# Fitting a nanobody to the loops of an EndoU domain

The surface this nanobody covers is made mostly of loops, where aromatic side chains and proline lie among small polar and acidic residues. It belongs to an EndoU domain-containing protein from the Terrabacteria group.

Target sequence, possibly one domain of the protein: MLDKKGMEHILTRHHPNYWDGSVKKTQSFFDSSMSVDDVQSAIGQVMRQNRDTLVQRGSQGMYQIRGNVNGVDYVLGMNRGRVGQFYPESP

Starting nanobody: QLQLVESGGGLVQAGGSLRLSCTASGSTFTAGWFRQGPGKEREFVAVIGRGDGSTYYVDSVKGRFTISRDNAKNTLYLQMNSLKSEDTAVYYCAALRRASGIVLLYWGKGTRVTVSS

All structures are computer models, and every effect on binding is predicted from them rather than measured. Residues are numbered sequentially along each chain, not by an antibody scheme. Each trial makes one or more replacements in the current lead, which is initially the starting nanobody.

## Around target Asp20, Asp31 and Ser32

Trial 1. What does Y56K do, at the far end of the binder's second binding loop, CDR2?

Prediction: The variant is about as likely to bind as the start, which remains the current lead. Tyrosine and lysine both only graze target Asp20, so the added positive charge gains no salt bridge.

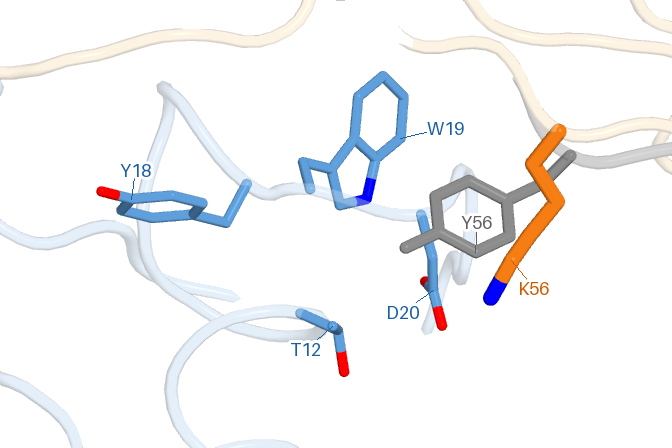
Y56K near target Tyr18, Trp19 and Asp20, with the old side chain gray, the new one orange and target residues blue. These views use one predicted model apiece and draw its polar contacts as dashes; the description keeps to bonds found in a majority of the models.

Trial 2. How does F29L/R98Y/V103W fare, changing CDR1 and CDR3 together?

Prediction: Binding becomes far less likely. In the current lead, binder Phe29 rests on target Pro16 and Ser32, binder Arg98 forms a salt bridge with target Asp31, and binder Val103 meets target Pro16, Phe29 and Asp31. The variant cannot be placed reliably, and no single replacement can be blamed.

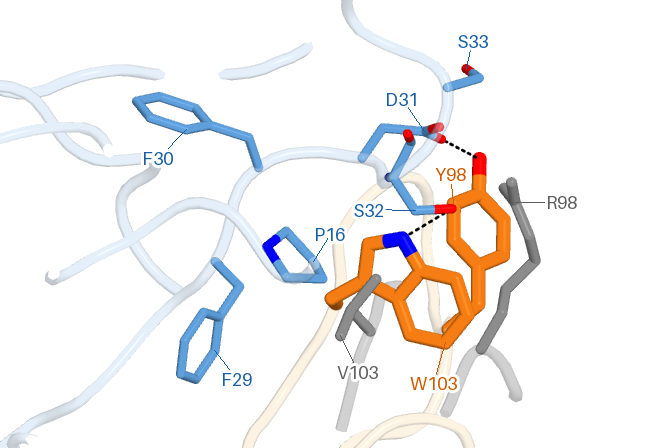
V103W and R98Y near target Pro16, Phe29, Asp31 and Ser32.

Trial 3. What about R98K alone?

Prediction: By the model, this design is less likely to bind. Binder Arg98 pairs with target Asp31 and hydrogen-bonds to target Ser32, while the lysine's contacts are uncertain. Since the charge is kept, arginine's reach or its broad hydrogen-bonding tip may matter.

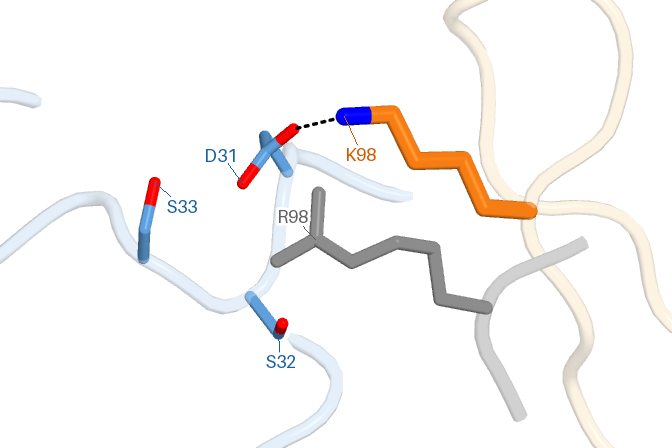
R98K beside target Asp31, Ser32 and Ser33.

## Target Trp19 and its surroundings

Trial 4. What follows from F29G/T30L/L96F, in CDR1 and at the base of CDR3?

Prediction: The variant is far less likely to bind. Binder Phe29 loses its ring, and binder Thr30 loses a hydroxyl suited to its hydrogen bond with the target's Pro16 backbone. Binder Leu96, which lies against target Pro16, Trp19 and Phe29, gives way to a larger residue. No dependable structure emerges, and the effects cannot be separated.

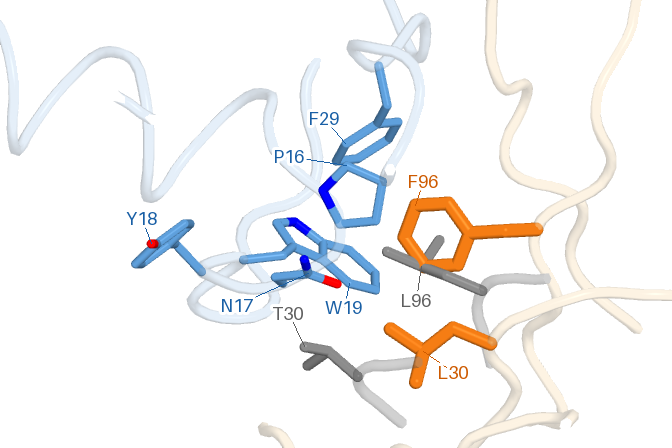
L96F and T30L near target Pro16, Trp19 and Phe29.

Trial 5. How does the target respond to L96E?

Prediction: The likelihood of binding falls sharply. The glutamate's position is unresolved, but the leucine sits among nonpolar target rings, where burying a charge would probably be costly.

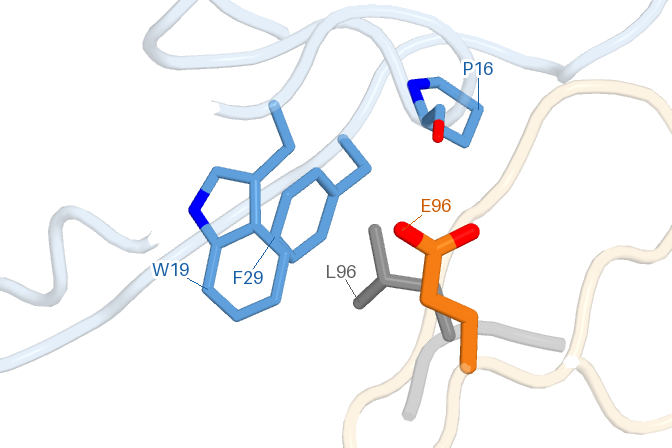
L96E laid onto the earlier design's pose, with target Pro16, Trp19 and Phe29.

Trial 6. What happens with G49R in CDR2?

Prediction: This design is more likely to bind and becomes the current lead. Glycine makes no lasting contact, whereas arginine lies along target Asn17 and Tyr18 and hydrogen-bonds to the backbone of target Trp19. Its length and polar tip appear to bridge a gap. Binder Phe44 also gains contact with target Asp20, and binder Arg50 a hydrogen bond to target Ser32.

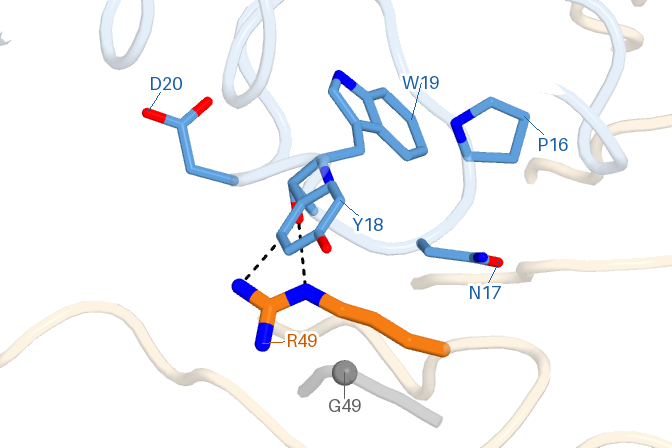
G49R beside the target stretch from Pro16 to Asp20.

Trial 7. What is the effect of L96D/V103A/L105G, all in CDR3?

Prediction: Binding is much less likely. In the current lead, these nonpolar side chains together cover target Pro16, Trp19, Phe29 and Asp31. The variant has no trustworthy placement, but shrinking that cover while adding a charge plausibly spoils the fit.

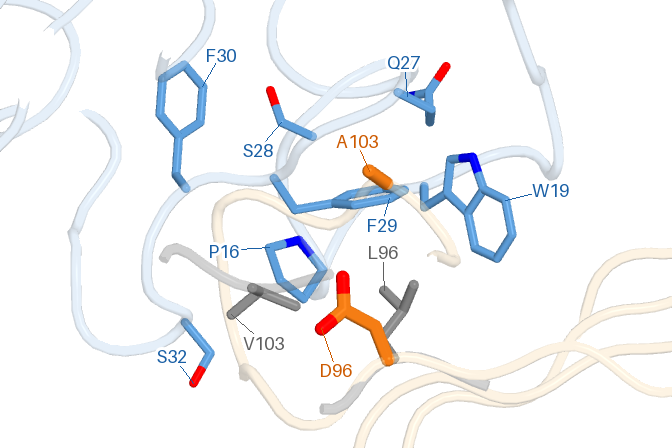
V103A and L96D laid onto the earlier design's pose, near target Pro16, Trp19 and Phe29.

Trial 8. Back in CDR2, how does R49I compare?

Prediction: The model finds it far less likely to bind. Isoleucine's side chain cannot hydrogen-bond to the target's Trp19 backbone, and its own contacts are unclear. Glycine lacks that bond too yet permits a defined complex, so the branched shape may also fit poorly.

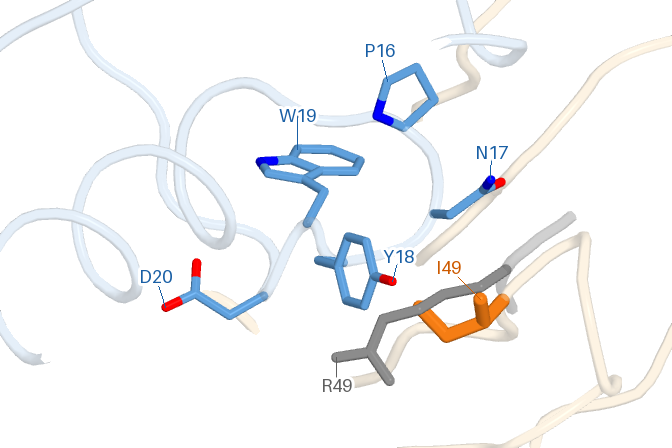
R49I near target Asn17, Tyr18 and Trp19.

## CDR3 and the neighbouring loops

Trial 9. What comes of Y56W/R98H/I102N?

Prediction: The combination is far less likely to bind. Binder Trp56 only brushes target Asp20, against which the tyrosine sits in the current lead. Binder His98 loses the salt bridge to target Asp31, and binder Asn102 gives up isoleucine's contact with target Pro91. Other contacts shift as well. The lost salt bridge is a reasonable suspect, though it is not tested separately here.

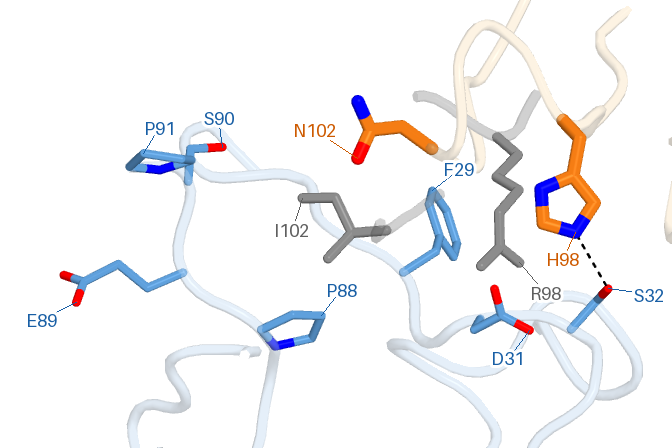
R98H and I102N near target Asp31, Ser32, Pro88 and Pro91.

Trial 10. What does L96F do by itself?

Prediction: Binding becomes more likely, and L96F joins G49R in the current lead. Phenylalanine touches the same target residues as leucine, Pro16, Trp19 and Phe29, and may fit their rings more closely in this setting. Nearby, binder Ala31 and Arg50 gain contacts while binder Thr30 and Phe44 lose some. This replacement was also part of trial 4, which shows how little a combined result can say about one member.

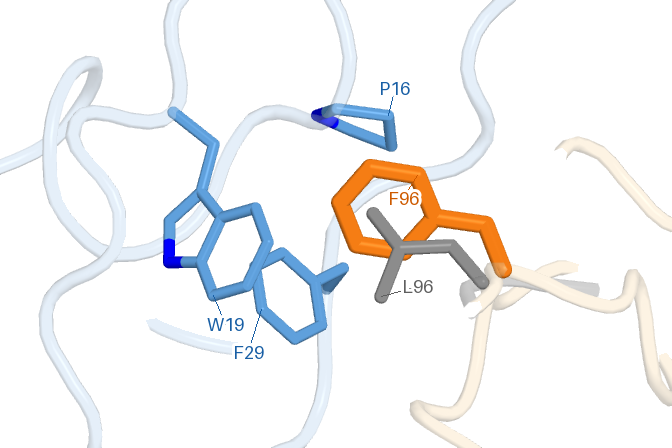
L96F among target Pro16, Trp19 and Phe29.

Trial 11. Further along CDR3, how does V103Y fare?

Prediction: The likelihood of binding is about the same, so the current lead keeps valine. Tyrosine retains the backbone-to-backbone hydrogen bond with target Phe29 and adds a hydrogen bond to target Ser32, but loses packing against target Phe29 and Phe30. The gain and loss may cancel.

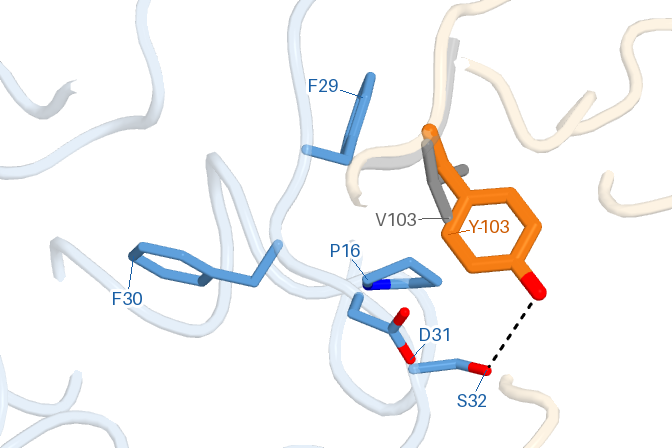
V103Y beside target Pro16 and Phe29 through Ser32.

Trial 12. What happens when the binder's CDR1 takes F29Y?

Prediction: This variant is far less likely to bind. Binder Phe29 has no consistent target contact in the current lead, and the tyrosine version cannot be positioned with confidence. The contacts do not explain why one hydroxyl matters so much.

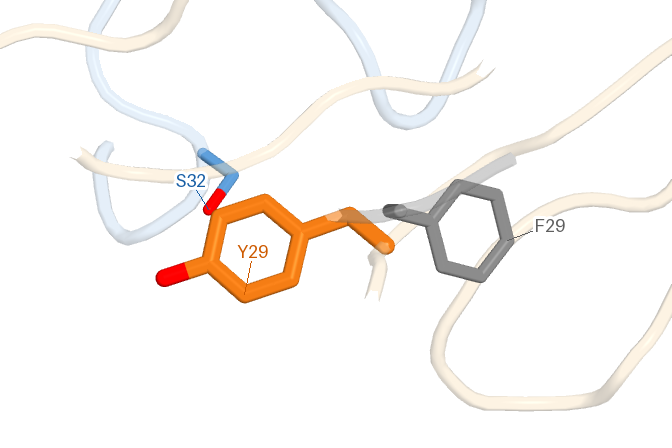
The binder's F29Y, with target Ser32.

Trial 13. How does F96M compare with the current lead?

Prediction: It is about equally likely to bind, and phenylalanine stays. Methionine meets the same target Pro16, Trp19 and Phe29, suggesting that a flexible nonpolar chain can stand in for a ring. Binder Phe29 and Thr30 regain contacts as binder Ala31 and Arg50 lose some.

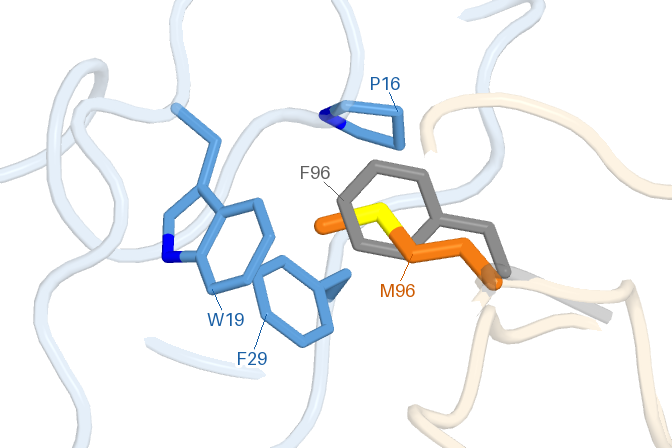
F96M among target Pro16, Trp19 and Phe29.

## The tip of CDR3 and its flanks

Trial 14. What results from F96L/G101K/V103Y?

Prediction: By the model, this design is far more likely to bind, and it becomes the current lead. Binder Gly101 only skims target Asp31 and Val72, while lysine lies against Val72 and hydrogen-bonds to the target's Asn70 backbone. Binder Tyr103 hydrogen-bonds to target Ser32, this time keeping its packing against target Phe29. Binder Leu96 covers the same residues as phenylalanine, and binder Phe29 gains contact with target Pro16, Asn17 and Ser32.

Lysine's reach is an appealing explanation, since V103Y alone changed little and F96L reverses an earlier gain. However, G101K is not tested alone, so the credit belongs to the combination.

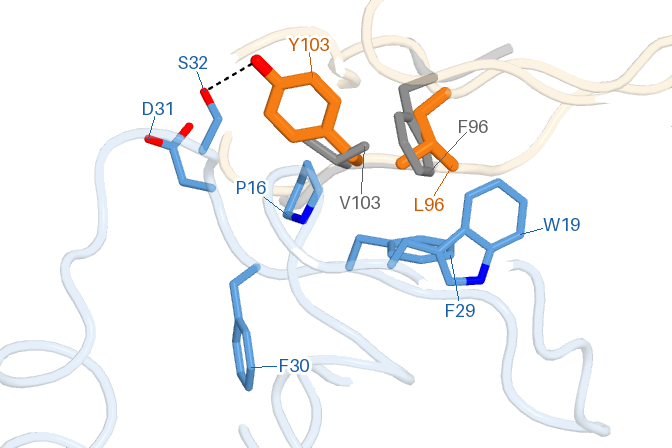
V103Y and F96L near target Pro16, Trp19, Phe29 and Ser32.

Trial 15. What does removing a hydroxyl through Y103F do?

Prediction: Binding is about as likely as before, and the current lead keeps tyrosine. Phenylalanine loses the hydrogen bond to target Ser32 but preserves the packing and the backbone bond to target Phe29. The hydroxyl therefore seems to contribute little.

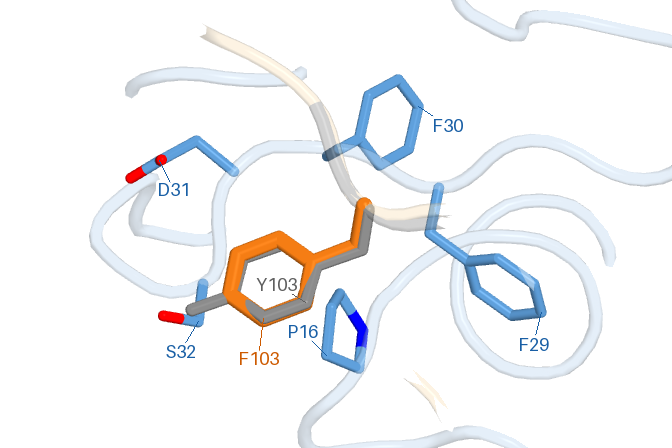
Y103F beside target Pro16, Phe29, Asp31 and Ser32.

Trial 16. And what about I102F/Y103F/L105I?

Prediction: The variant is less likely to bind and is not carried forward. Binder Phe102 extends isoleucine's contact with target Pro88 to Ser90 and Pro91, while binder Ile105, like leucine, meets target Trp19 and Gln27. Binder Phe103 again loses the bond to target Ser32. As Y103F alone was neutral, the cost probably involves the other replacements, though the contacts do not reveal how.

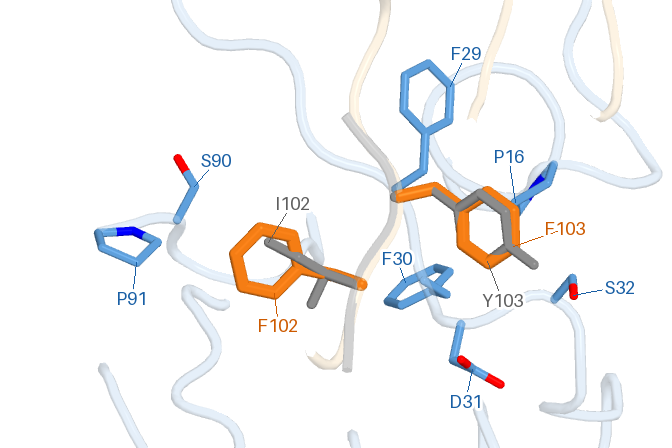
Y103F and I102F near target Phe29, Ser32, Ser90 and Pro91.

## The interface as a whole

The best design comes from trial 14. It differs from the start by G49R/G101K/V103Y and is predicted to be far more likely to bind.

Its sequence: QLQLVESGGGLVQAGGSLRLSCTASGSTFTAGWFRQGPGKEREFVAVIRRGDGSTYYVDSVKGRFTISRDNAKNTLYLQMNSLKSEDTAVYYCAALRRASKIYLLYWGKGTRVTVSS

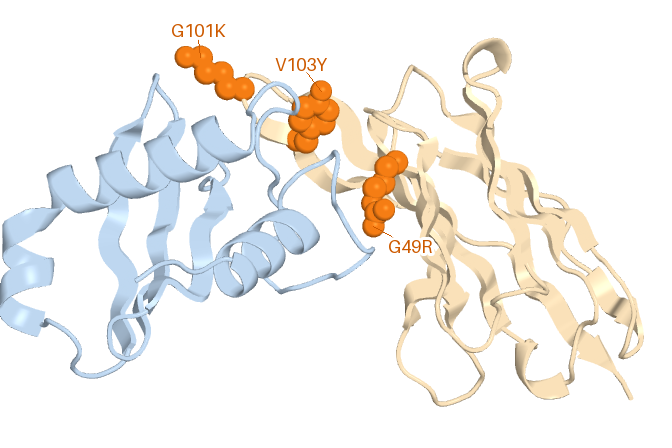
The final complex, with the target pale blue, the binder pale orange and side chains that differ from the start as orange spheres.

The predictions favor a nonpolar cover over target Pro16, Trp19 and Phe29. Binder position 96 touches all three and accepts leucine, phenylalanine or methionine, while binder Phe34, Val47 and Leu105 help surround the tryptophan. Binder position 103 pairs its backbone with target Phe29, and in the best design tyrosine and phenylalanine serve about equally there.

Around this core, they favor long, positively charged binder side chains: Arg49 reaching the target's Trp19 backbone, Arg98 pairing with target Asp31 and, as part of a combination, Lys101 reaching the target's Asn70 backbone. Binder position 56 tolerates lysine as well as tyrosine.

They disfavor an acidic residue at binder position 96, alone or with a trimmed CDR3, and isoleucine at 49. Even the conservative replacements R98K and F29Y lower the predicted likelihood of binding, so the binder's Arg98 and Phe29 are best kept.